The target is a putative anti-sigma regulatory factor, a serine/threonine protein kinase, from Roseiflexus; the sequence shown may be one domain of it.

Target sequence: MHTFMPDTQHIHVASGYDVVLVRQHVRQMARESGFTLPLQARMTAVVSEIARMALDHHWNADFTFRRITHRGYNEIEVLCRSDCMRRDQESVAGLLHDVQALIGDGTLVVNQHIGQLTIRFHA

The binder is an antibody Fv, a heavy-chain variable domain (HC) paired with a light-chain variable domain (LC).

Starting design: VH: QVQLLQSGAELVRPGASVTLSCKASGYTFTDYHIHWVKQTPVRGLDWIGAFSPQLGVAASNQKVKGRAILTADKSSSTAYMELRSLTSEDSAVYYCTRTNPKDYDPVWGTGTTVTVSS VL: DVLMTQTPLSLPVSLGGQASISCRSSQSLLGRYRYLLLEWYLQKPGQSPKLLIYKVSNRASGVPDRFSGSGSGTDFTLKISRVETEDLGVYYCFQSGYDYPTFGGGTKLEIK

The two are predicted to dock like this:
Amino acid sequence: MHTFMPDTQHIHVASGYDVVLVRQHVRQMARESGFTLPLQARMTAVVSEIARMALDHHWNADFTFRRITHRGYNEIEVLCRSDCMRRDQESVAGLLHDVQALIGDGTLVVNQHIGQLTIRFHA
Amino acid sequence: QVQLLQSGAELVRPGASVTLSCKASGYTFTDYHIHWVKQTPVRGLDWIGAFSPQLGVAASNQKVKGRAILTADKSSSTAYMELRSLTSEDSAVYYCTRTNPKDYDPVWGTGTTVTVSS
Amino acid sequence: DVLMTQTPLSLPVSLGGQASISCRSSQSLLGRYRYLLLEWYLQKPGQSPKLLIYKVSNRASGVPDRFSGSGSGTDFTLKISRVETEDLGVYYCFQSGYDYPTFGGGTKLEIK
Repeated sequence: MHTFMPDTQHIHVASGYDVVLVRQHVRQMARESGFTLPLQARMTAVVSEIARMALDHHWNADFTFRRITHRGYNEIEVLCRSDCMRRDQESVAGLLHDVQALIGDGTLVVNQHIGQLTIRFHA
Repeated sequence: QVQLLQSGAELVRPGASVTLSCKASGYTFTDYHIHWVKQTPVRGLDWIGAFSPQLGVAASNQKVKGRAILTADKSSSTAYMELRSLTSEDSAVYYCTRTNPKDYDPVWGTGTTVTVSS
Repeated sequence: DVLMTQTPLSLPVSLGGQASISCRSSQSLLGRYRYLLLEWYLQKPGQSPKLLIYKVSNRASGVPDRFSGSGSGTDFTLKISRVETEDLGVYYCFQSGYDYPTFGGGTKLEIK
């Protein structure tokens, strides 16, 4: 049985140092996945802003990280899950506006009714 | 029973390094971050840093500026803090603590006394 | 870094009396919409610190209701009614709402 998905890693974001840990982890994953320095910076900025938003708006969010190896490129997926986010449409709309320019070739998908943000970047 | 067993007292000279250990038992090591806290009679408690065994990354206080290296060995459920370039101001009791904001049930280690003496 | 200033440094109290400990932060802990991540710890003589209060006012498991926390913004208070000998030790406030958490300087509760 062959799989393209590595083991997942996760963190609950409820304190300021959790945001720092998220930032450090994303930066390291991007570097290890062969992202260019500008892409490393953009991805780190987007994911850090989401983690900060999650803390600031009391989302009590869980972040899950995956590295996905495709034929010819690497992808990093970050999921942010929060039951509180389901009812915080204004904050989600503000977040989308704030990170829009940083997304570039990546994707940010909102599944509001299950309280999930999915962020993907690829090299 | 959740326990954090810390290594024994250290007597070291200025300029040397020391490595403190914190062995965890009674829970799934990767489910919790390990924090290190310094205590002196004058300043009380000072947060040093945190390490996430799940993510393999650390965050640390600017006061220690890379002199504190936080690591862990998942196979032995042991967290480590290496302090480099010791001065007398590093003489303190150092605690490790396991925290998880979901359950608000932190567990503290027994503490390790470090004495830096010329 | 967020400086946490506790007063008083030493608080003598009679058994059965009331104690009040103040903690002031150099920056608002309200932040935009975040929880007030302010905790209180007690370190009894010869012991490791123990969590008493989290999120300003929530008592940790097993903490008697004679302990109460309050405050917002920059000003926080821990109150202890009917002080018992088991309450003696050093009390610390702690914030974790910013990237680098910080403790207050401590307040020693002692018998008159």

Residues are numbered sequentially along each chain as shown, not by an antibody scheme. Everything below, structures and outcomes alike, was computed by a model that scores predicted interfaces; nothing was measured.

In the starting model, the HC sat against the target strand from Q9 to H12 and the nearby helix. HC H33 touched target I11 and L21 and hydrogen-bonded to D18, HC H35 lay on Y17, and HC L55 reached Q9, I11, H25 and F65. HC P101 met H12 and A14, while HC K102 touched H12 and paired with D62. The LC covered the other side: R32, Y33 and R34 gathered around target D56, Y35 touched H58, and D99 lay on V20 while forming salt bridges with R23 and R52.

The first step combined three changes, HC P101A, LC L37P and LC D99M. In the starting design, HC P101 touched target H12 and A14, LC L37 touched L55, and LC D99 held V20 and its two arginine partners. Compared with the running best, the set was predicted to produce equivalent binding, so the starting design stayed in place. A101 made only slight contact with H12 and A14, P37 had no steady contact, and M99 exchanged its salt bridges for contacts with V19 and V20. The hydrophobic gain may have offset the lost charge pairing, though three changes together cannot show this.

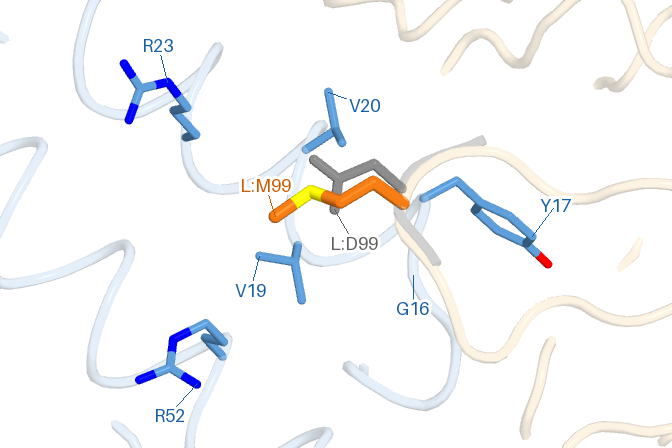
LC D99M, shown with target residues V19, V20, R23 and R52; the old side chain is gray, the new one orange and the target blue. Each close-up shows one of several predicted models, with close polar atoms joined by dashes; some don't hold up in repeat predictions, and the text doesn't count them.

Next came LC Y35V with LC P101I. Y35 had rested on target H58, and LC P101 on Y17. The pair was predicted to be neutral for binding, and neither change was kept. V35 still touched H58 and added a backbone hydrogen bond to it, while I101 still lay on Y17. Similar contacts probably explain the similar result.

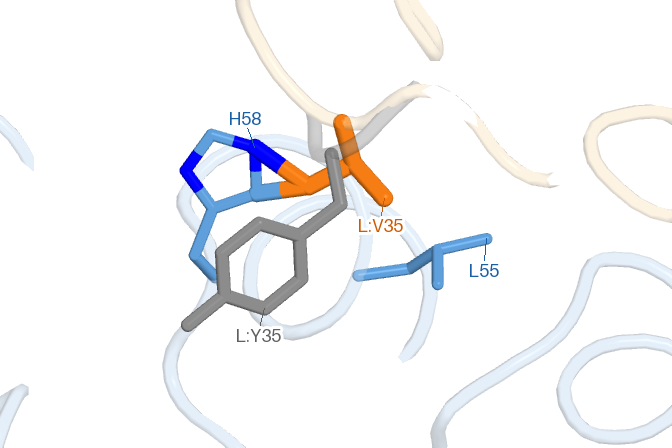
LC Y35V, shown with target residues L55 and H58.

The third step paired HC Q54E with LC R32G. Q54, in CDR-H2, touched target Q9 and H10, with a backbone hydrogen bond to Q9 and another hydrogen bond to H10. LC R32 formed a salt bridge with D56. Once both changes were made, the interaction with the target was predicted to be strengthened, and both were carried forward. E54 kept the backbone bond to Q9 and its side chain now bonded to the backbone of H10, while G32 hardly met D56. A negative side chain may suit the histidine at H10, but the share owed to each change is unknown, and the lost salt bridge evidently did not outweigh the rest.

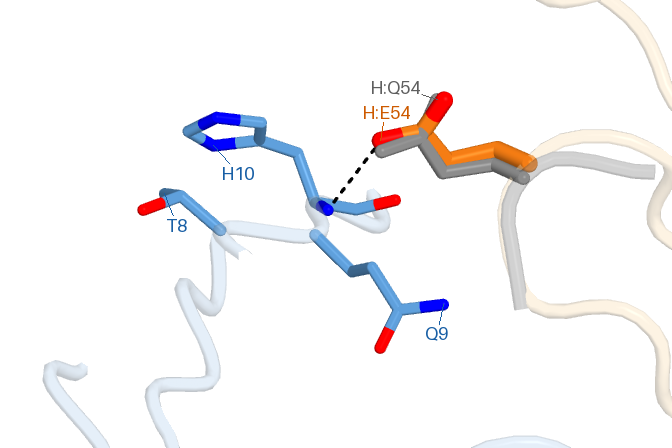
HC Q54E, shown with target residues Q9 and H10.

The fourth step made one change, HC H35L. H35, in CDR-H1, lay against target Y17. With leucine there, recognition of the target was predicted to improve, and because the change stood alone, the gain belongs to it. L35 joined the running best. It still touched Y17, and HC W47 and A50 now touched Y17 as well. A nonpolar side chain probably suits this tyrosine's ring better than a polar imidazole.

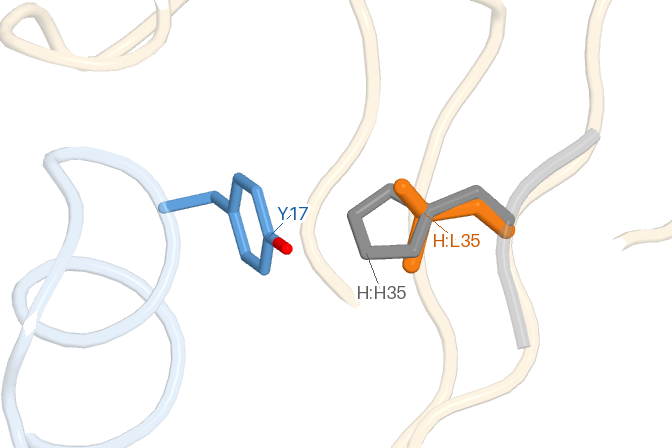
HC H35L, shown with target residue Y17.

HC L55Y and HC A59V followed, both in CDR-H2. L55 touched target I11, H25 and F65, and A59 touched V20 and L21. With this pair in the binder, predicted affinity for the target fell by a large margin, and the running best was unchanged. Y55 actually gained contacts, touching Q9 and H10 too and bonding to the backbone of Q9 and F65, while V59 kept its neighbors. Elsewhere, HC H33 lost I11 and HC W47 lost Y17. The added bulk may have disturbed those neighbors, but the contacts do not settle it.

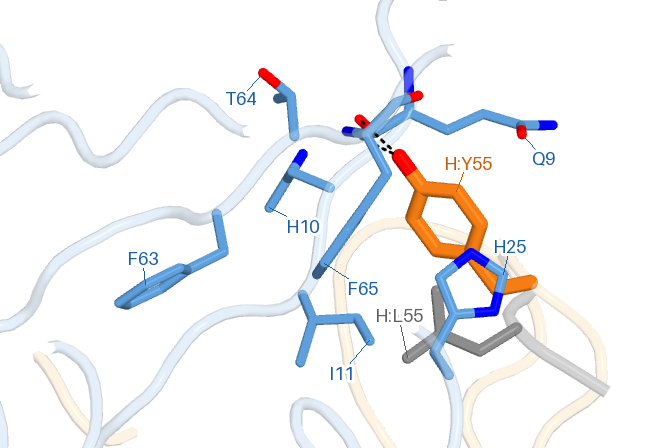
HC L55Y, shown with target residues Q9, H10, I11, H25 and F65.

The next step tried HC L55Q together with LC G32E. L55 again touched I11, H25 and F65, and G32 had little to do with D56. In terms of predicted binding, the pair was a large step backward from the running best, and it was dropped. Q55 lost F65, though it touched Q9 and bonded to the backbone of H10; HC E54 lost its hydrogen bonds to Q9 and H10; and E32 had no steady contact. A polar side chain probably fits poorly beside I11 and F65, and E32 also placed a negative charge near the negative D56.

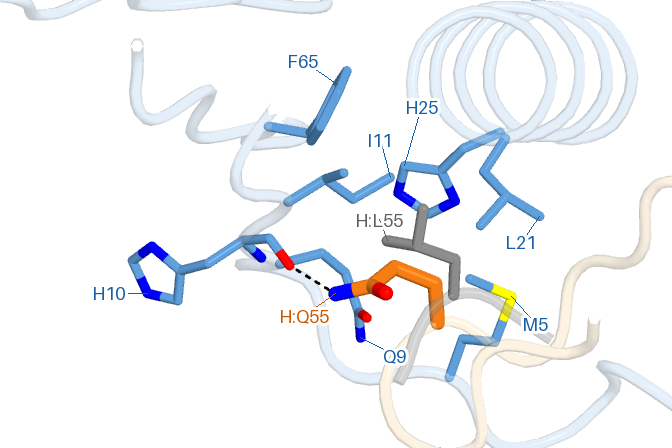
HC L55Q, shown with target residues Q9, H10, I11, H25 and F65.

Three changes came next: HC K102F, HC D105S and LC D99E. K102 touched target H12 and paired with D62, D105 had no steady contact, and D99 touched V20 and formed a salt bridge with R23. Against the running best, the set was predicted to produce tighter binding, and all three were carried forward. F102 kept H12 but gave up D62, S105 still had no steady contact, and E99 kept both V20 and R23. HC H33 also gained Y17. An aromatic ring may suit H12 better than lysine did, although the step cannot separate the three.

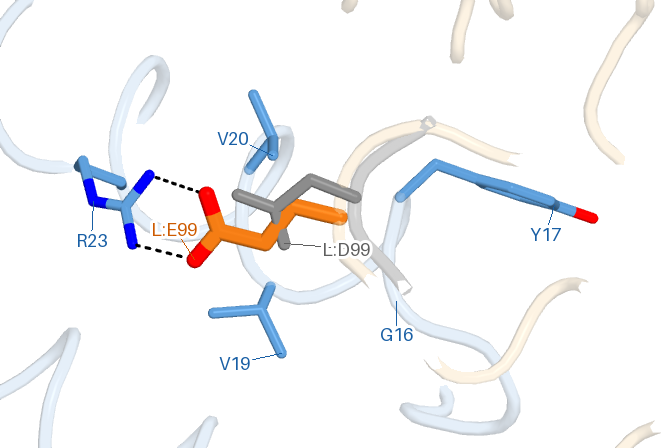
LC D99E, shown with target residues V20 and R23.

HC L55I and LC S96D were then tried. L55 now touched Q9, I11, H25 and F65, and S96, in CDR-L3, shared a backbone-to-backbone hydrogen bond with G16. The pair was predicted to be strongly unfavorable for binding, and the running best stood. I55 lost F65, and D96 kept the bond to G16 while adding contact and a hydrogen bond to S15. HC H33 lost I11 and Y17, and HC E54 lost its backbone bond to Q9. Isoleucine is as greasy as leucine but differently branched, so shape may matter at position 55; D96 may also share the blame.

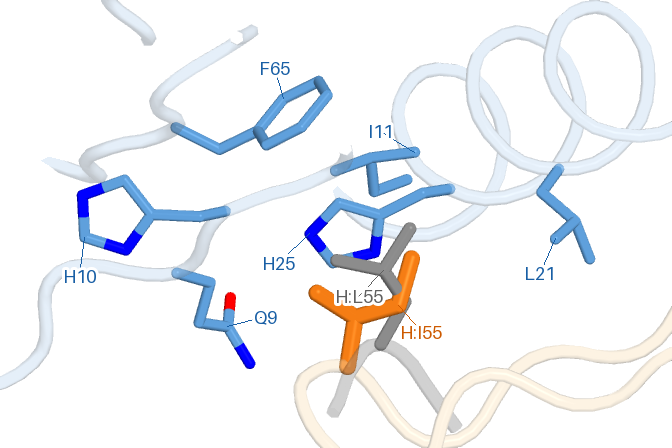
HC L55I, shown with target residues Q9, I11, H25 and F65.

The following step joined HC H33Y, HC L35H and LC Y35L. H33 touched target I11, Y17 and L21 and hydrogen-bonded to D18; L35 lay on Y17; LC Y35 touched H58 and made a backbone hydrogen bond to it. Once these were made, the interaction with the target was predicted to be badly undermined, and none was kept. Y33 kept the bond to D18 but lost I11, H35 still touched Y17, and LC L35 kept only its contact with H58. HC A50 lost Y17 and HC E54 lost Q9. Undoing the nonpolar L35 is a likely contributor, given the single-change result there.

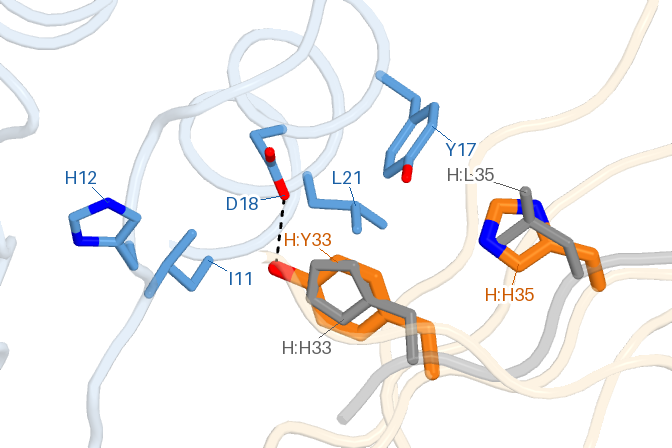
HC H33Y and L35H, shown with target residues I11, Y17, D18 and L21.

HC V57E was next, again with LC Y35L. V57, in CDR-H2, touched target L21, Q24 and H25, and LC Y35 held H58 as before. With both changes, recognition of the target was predicted to deteriorate sharply, and the running best remained. The model could not place this variant reliably, so its new contacts cannot be read. A charged side chain against L21 is a plausible cause.

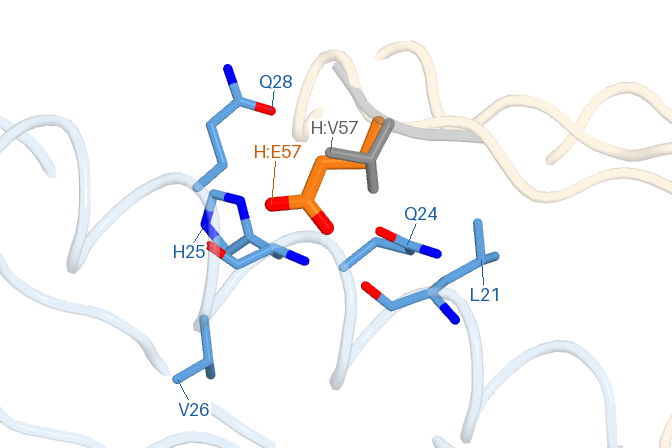
HC V57E, laid onto the earlier design's pose, with target residues L21, Q24 and H25.

LC L37Y and LC E99W made up the next step. L37 had only slight contact with target A14, S15 and L55, while E99 touched V20 and formed a salt bridge with R23. With both in the binder, predicted affinity for the target fell, and both were set aside. Y37 gained contacts with A14, L55 and H58 and hydrogen bonds to H58 and the backbone of L55, but W99 kept only V20. Losing the charge pair with R23 may have cost more than the new contacts returned.

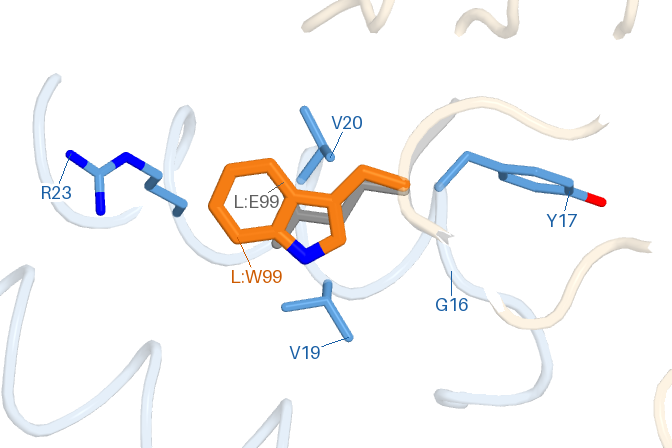
LC E99W, shown with target residues V20 and R23.

HC H33M was then paired with LC R34Q. H33 touched I11, Y17 and L21 and bonded to D18; R34 touched H58 and made a backbone hydrogen bond to it. In terms of predicted binding, this was a large step backward from the running best, which was retained. Again the model gave no dependable placement. Methionine cannot replace the side-chain hydrogen bond to D18, which may be part of the reason.

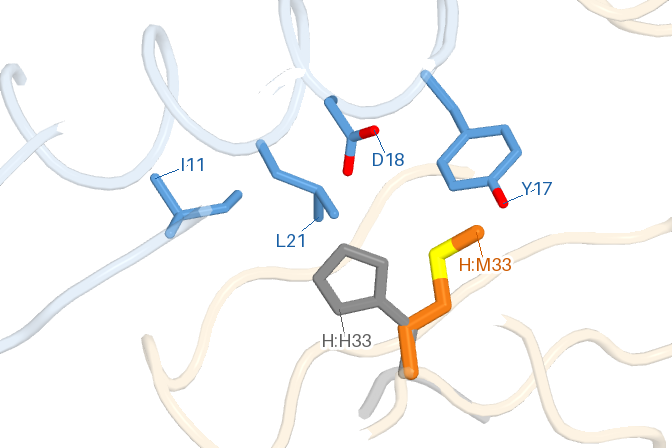
HC H33M, laid onto the earlier design's pose, with target residues I11, Y17, D18 and L21.

The next set was HC P101K, LC R34G and LC L37F. HC P101 touched target H12 and A14, R34 held H58, and L37 made slight contact near L55. The set was predicted to produce looser binding than the running best, and it was not adopted. K101 kept H12 but lost A14, G34 had no steady contact, and F37 touched L55. HC D103 gained A14 and hydrogen bonds to S15, yet HC F102 lost H12. Glycine has no side chain with which to replace arginine's contact, a probable part of the loss.

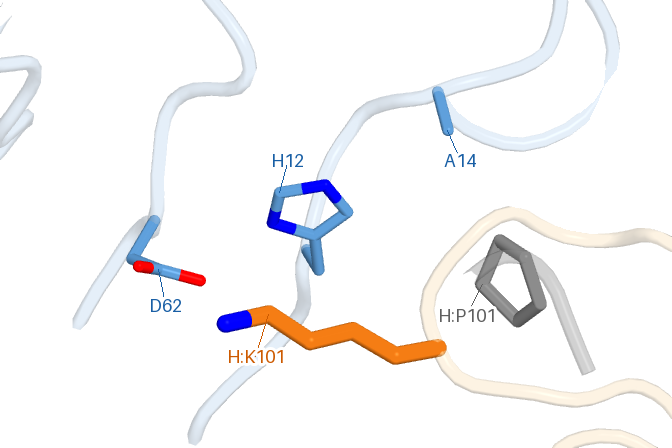
HC P101K, shown with target residues H12 and A14.

HC L35H returned with LC Y35L and LC G97L. HC L35 lay on Y17, LC Y35 on H58, and G97 only grazed G16 and L55. The set was predicted to be unfavorable for binding, and the running best did not move. H35 still touched Y17, LC L35 kept H58 and its backbone bond, and L97 gained nothing over glycine. HC A50 lost Y17, as it had when H35 was last tried, which fits a preference for a nonpolar residue there.

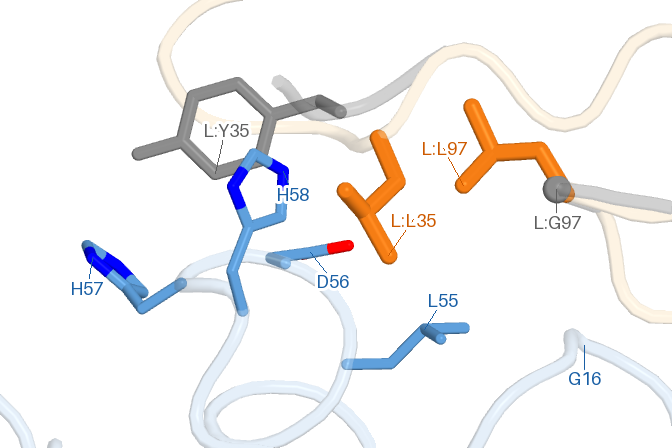
LC Y35L and G97L, shown with target residues G16, L55 and H58.

The last step put HC S52W beside HC F102M. S52 had slight contact with target L21, and F102 touched H12. Once both were made, the interaction with the target was predicted to be severely undermined, and neither was kept. W52 gained H10 and I11, and M102 still touched H12, but HC H33 lost Y17 and HC E54 lost Q9. The large tryptophan may have crowded its neighbors.

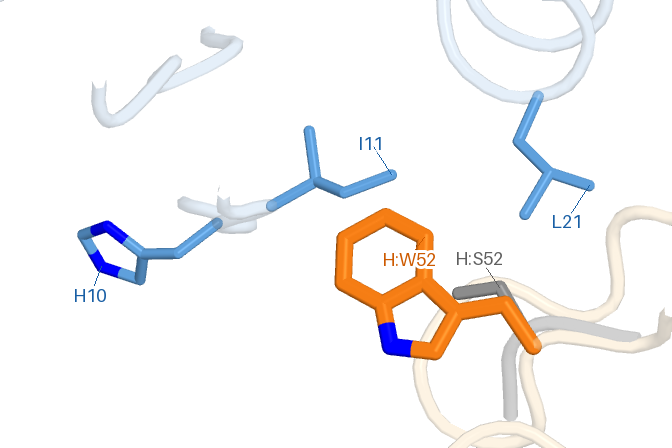
HC S52W, shown with target residues H10, I11 and L21.

The overall best is therefore the design carrying HC Q54E, H35L, K102F and D105S with LC R32G and D99E. It was predicted to bind far better than the starting design, and its interface was modelled with confidence.

Final design: VH: QVQLLQSGAELVRPGASVTLSCKASGYTFTDYHILWVKQTPVRGLDWIGAFSPELGVAASNQKVKGRAILTADKSSSTAYMELRSLTSEDSAVYYCTRTNPFDYSPVWGTGTTVTVSS VL: DVLMTQTPLSLPVSLGGQASISCRSSQSLLGGYRYLLLEWYLQKPGQSPKLLIYKVSNRASGVPDRFSGSGSGTDFTLKISRVETEDLGVYYCFQSGYEYPTFGGGTKLEIK

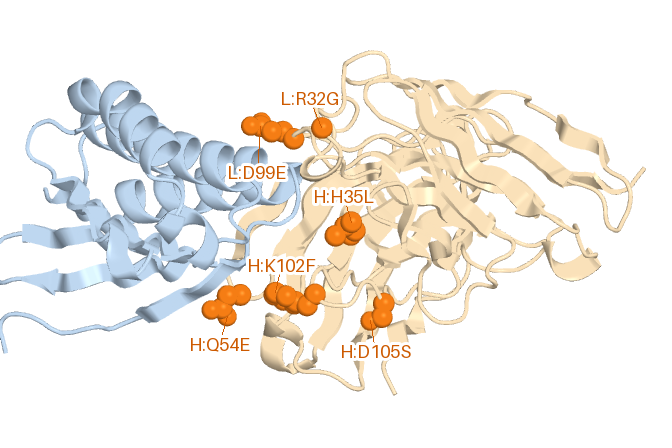
The whole final complex, with the target pale blue, the binder pale orange and the side chains that differ from the start as orange spheres.

What this target appears to want is a mostly nonpolar HC surface with a few well-placed polar contacts. The clearest lesson is at HC 35, where the predictions favor leucine over histidine against target Y17. At HC 55 they favor leucine itself beside I11, H25 and F65: tyrosine, glutamine and isoleucine all came with large losses, though each had a companion change. HC 33 seems best left as histidine, which combines contact with I11, Y17 and L21 with a hydrogen bond to D18, and HC 57 as valine, though neither was tested alone. Glutamate at HC 54, holding Q9 and H10, and phenylalanine at HC 102, on H12, both arrived in favorable sets, so their own shares are uncertain.

On the LC, the predictions favor an acidic residue at position 99 that can reach V20 and pair with R23; glutamate came with a gain, tryptophan with a loss, and methionine with no change while aspartate was the alternative. Arginine at LC 34 is worth keeping for H58, while LC 35 tolerated valine in one paired step. The things to avoid are charge or polarity where HC 55 and 57 meet nonpolar target residues, and added bulk at HC 52 or 55. New contacts alone are a poor guide, since several variants gained them and were still predicted to bind less well.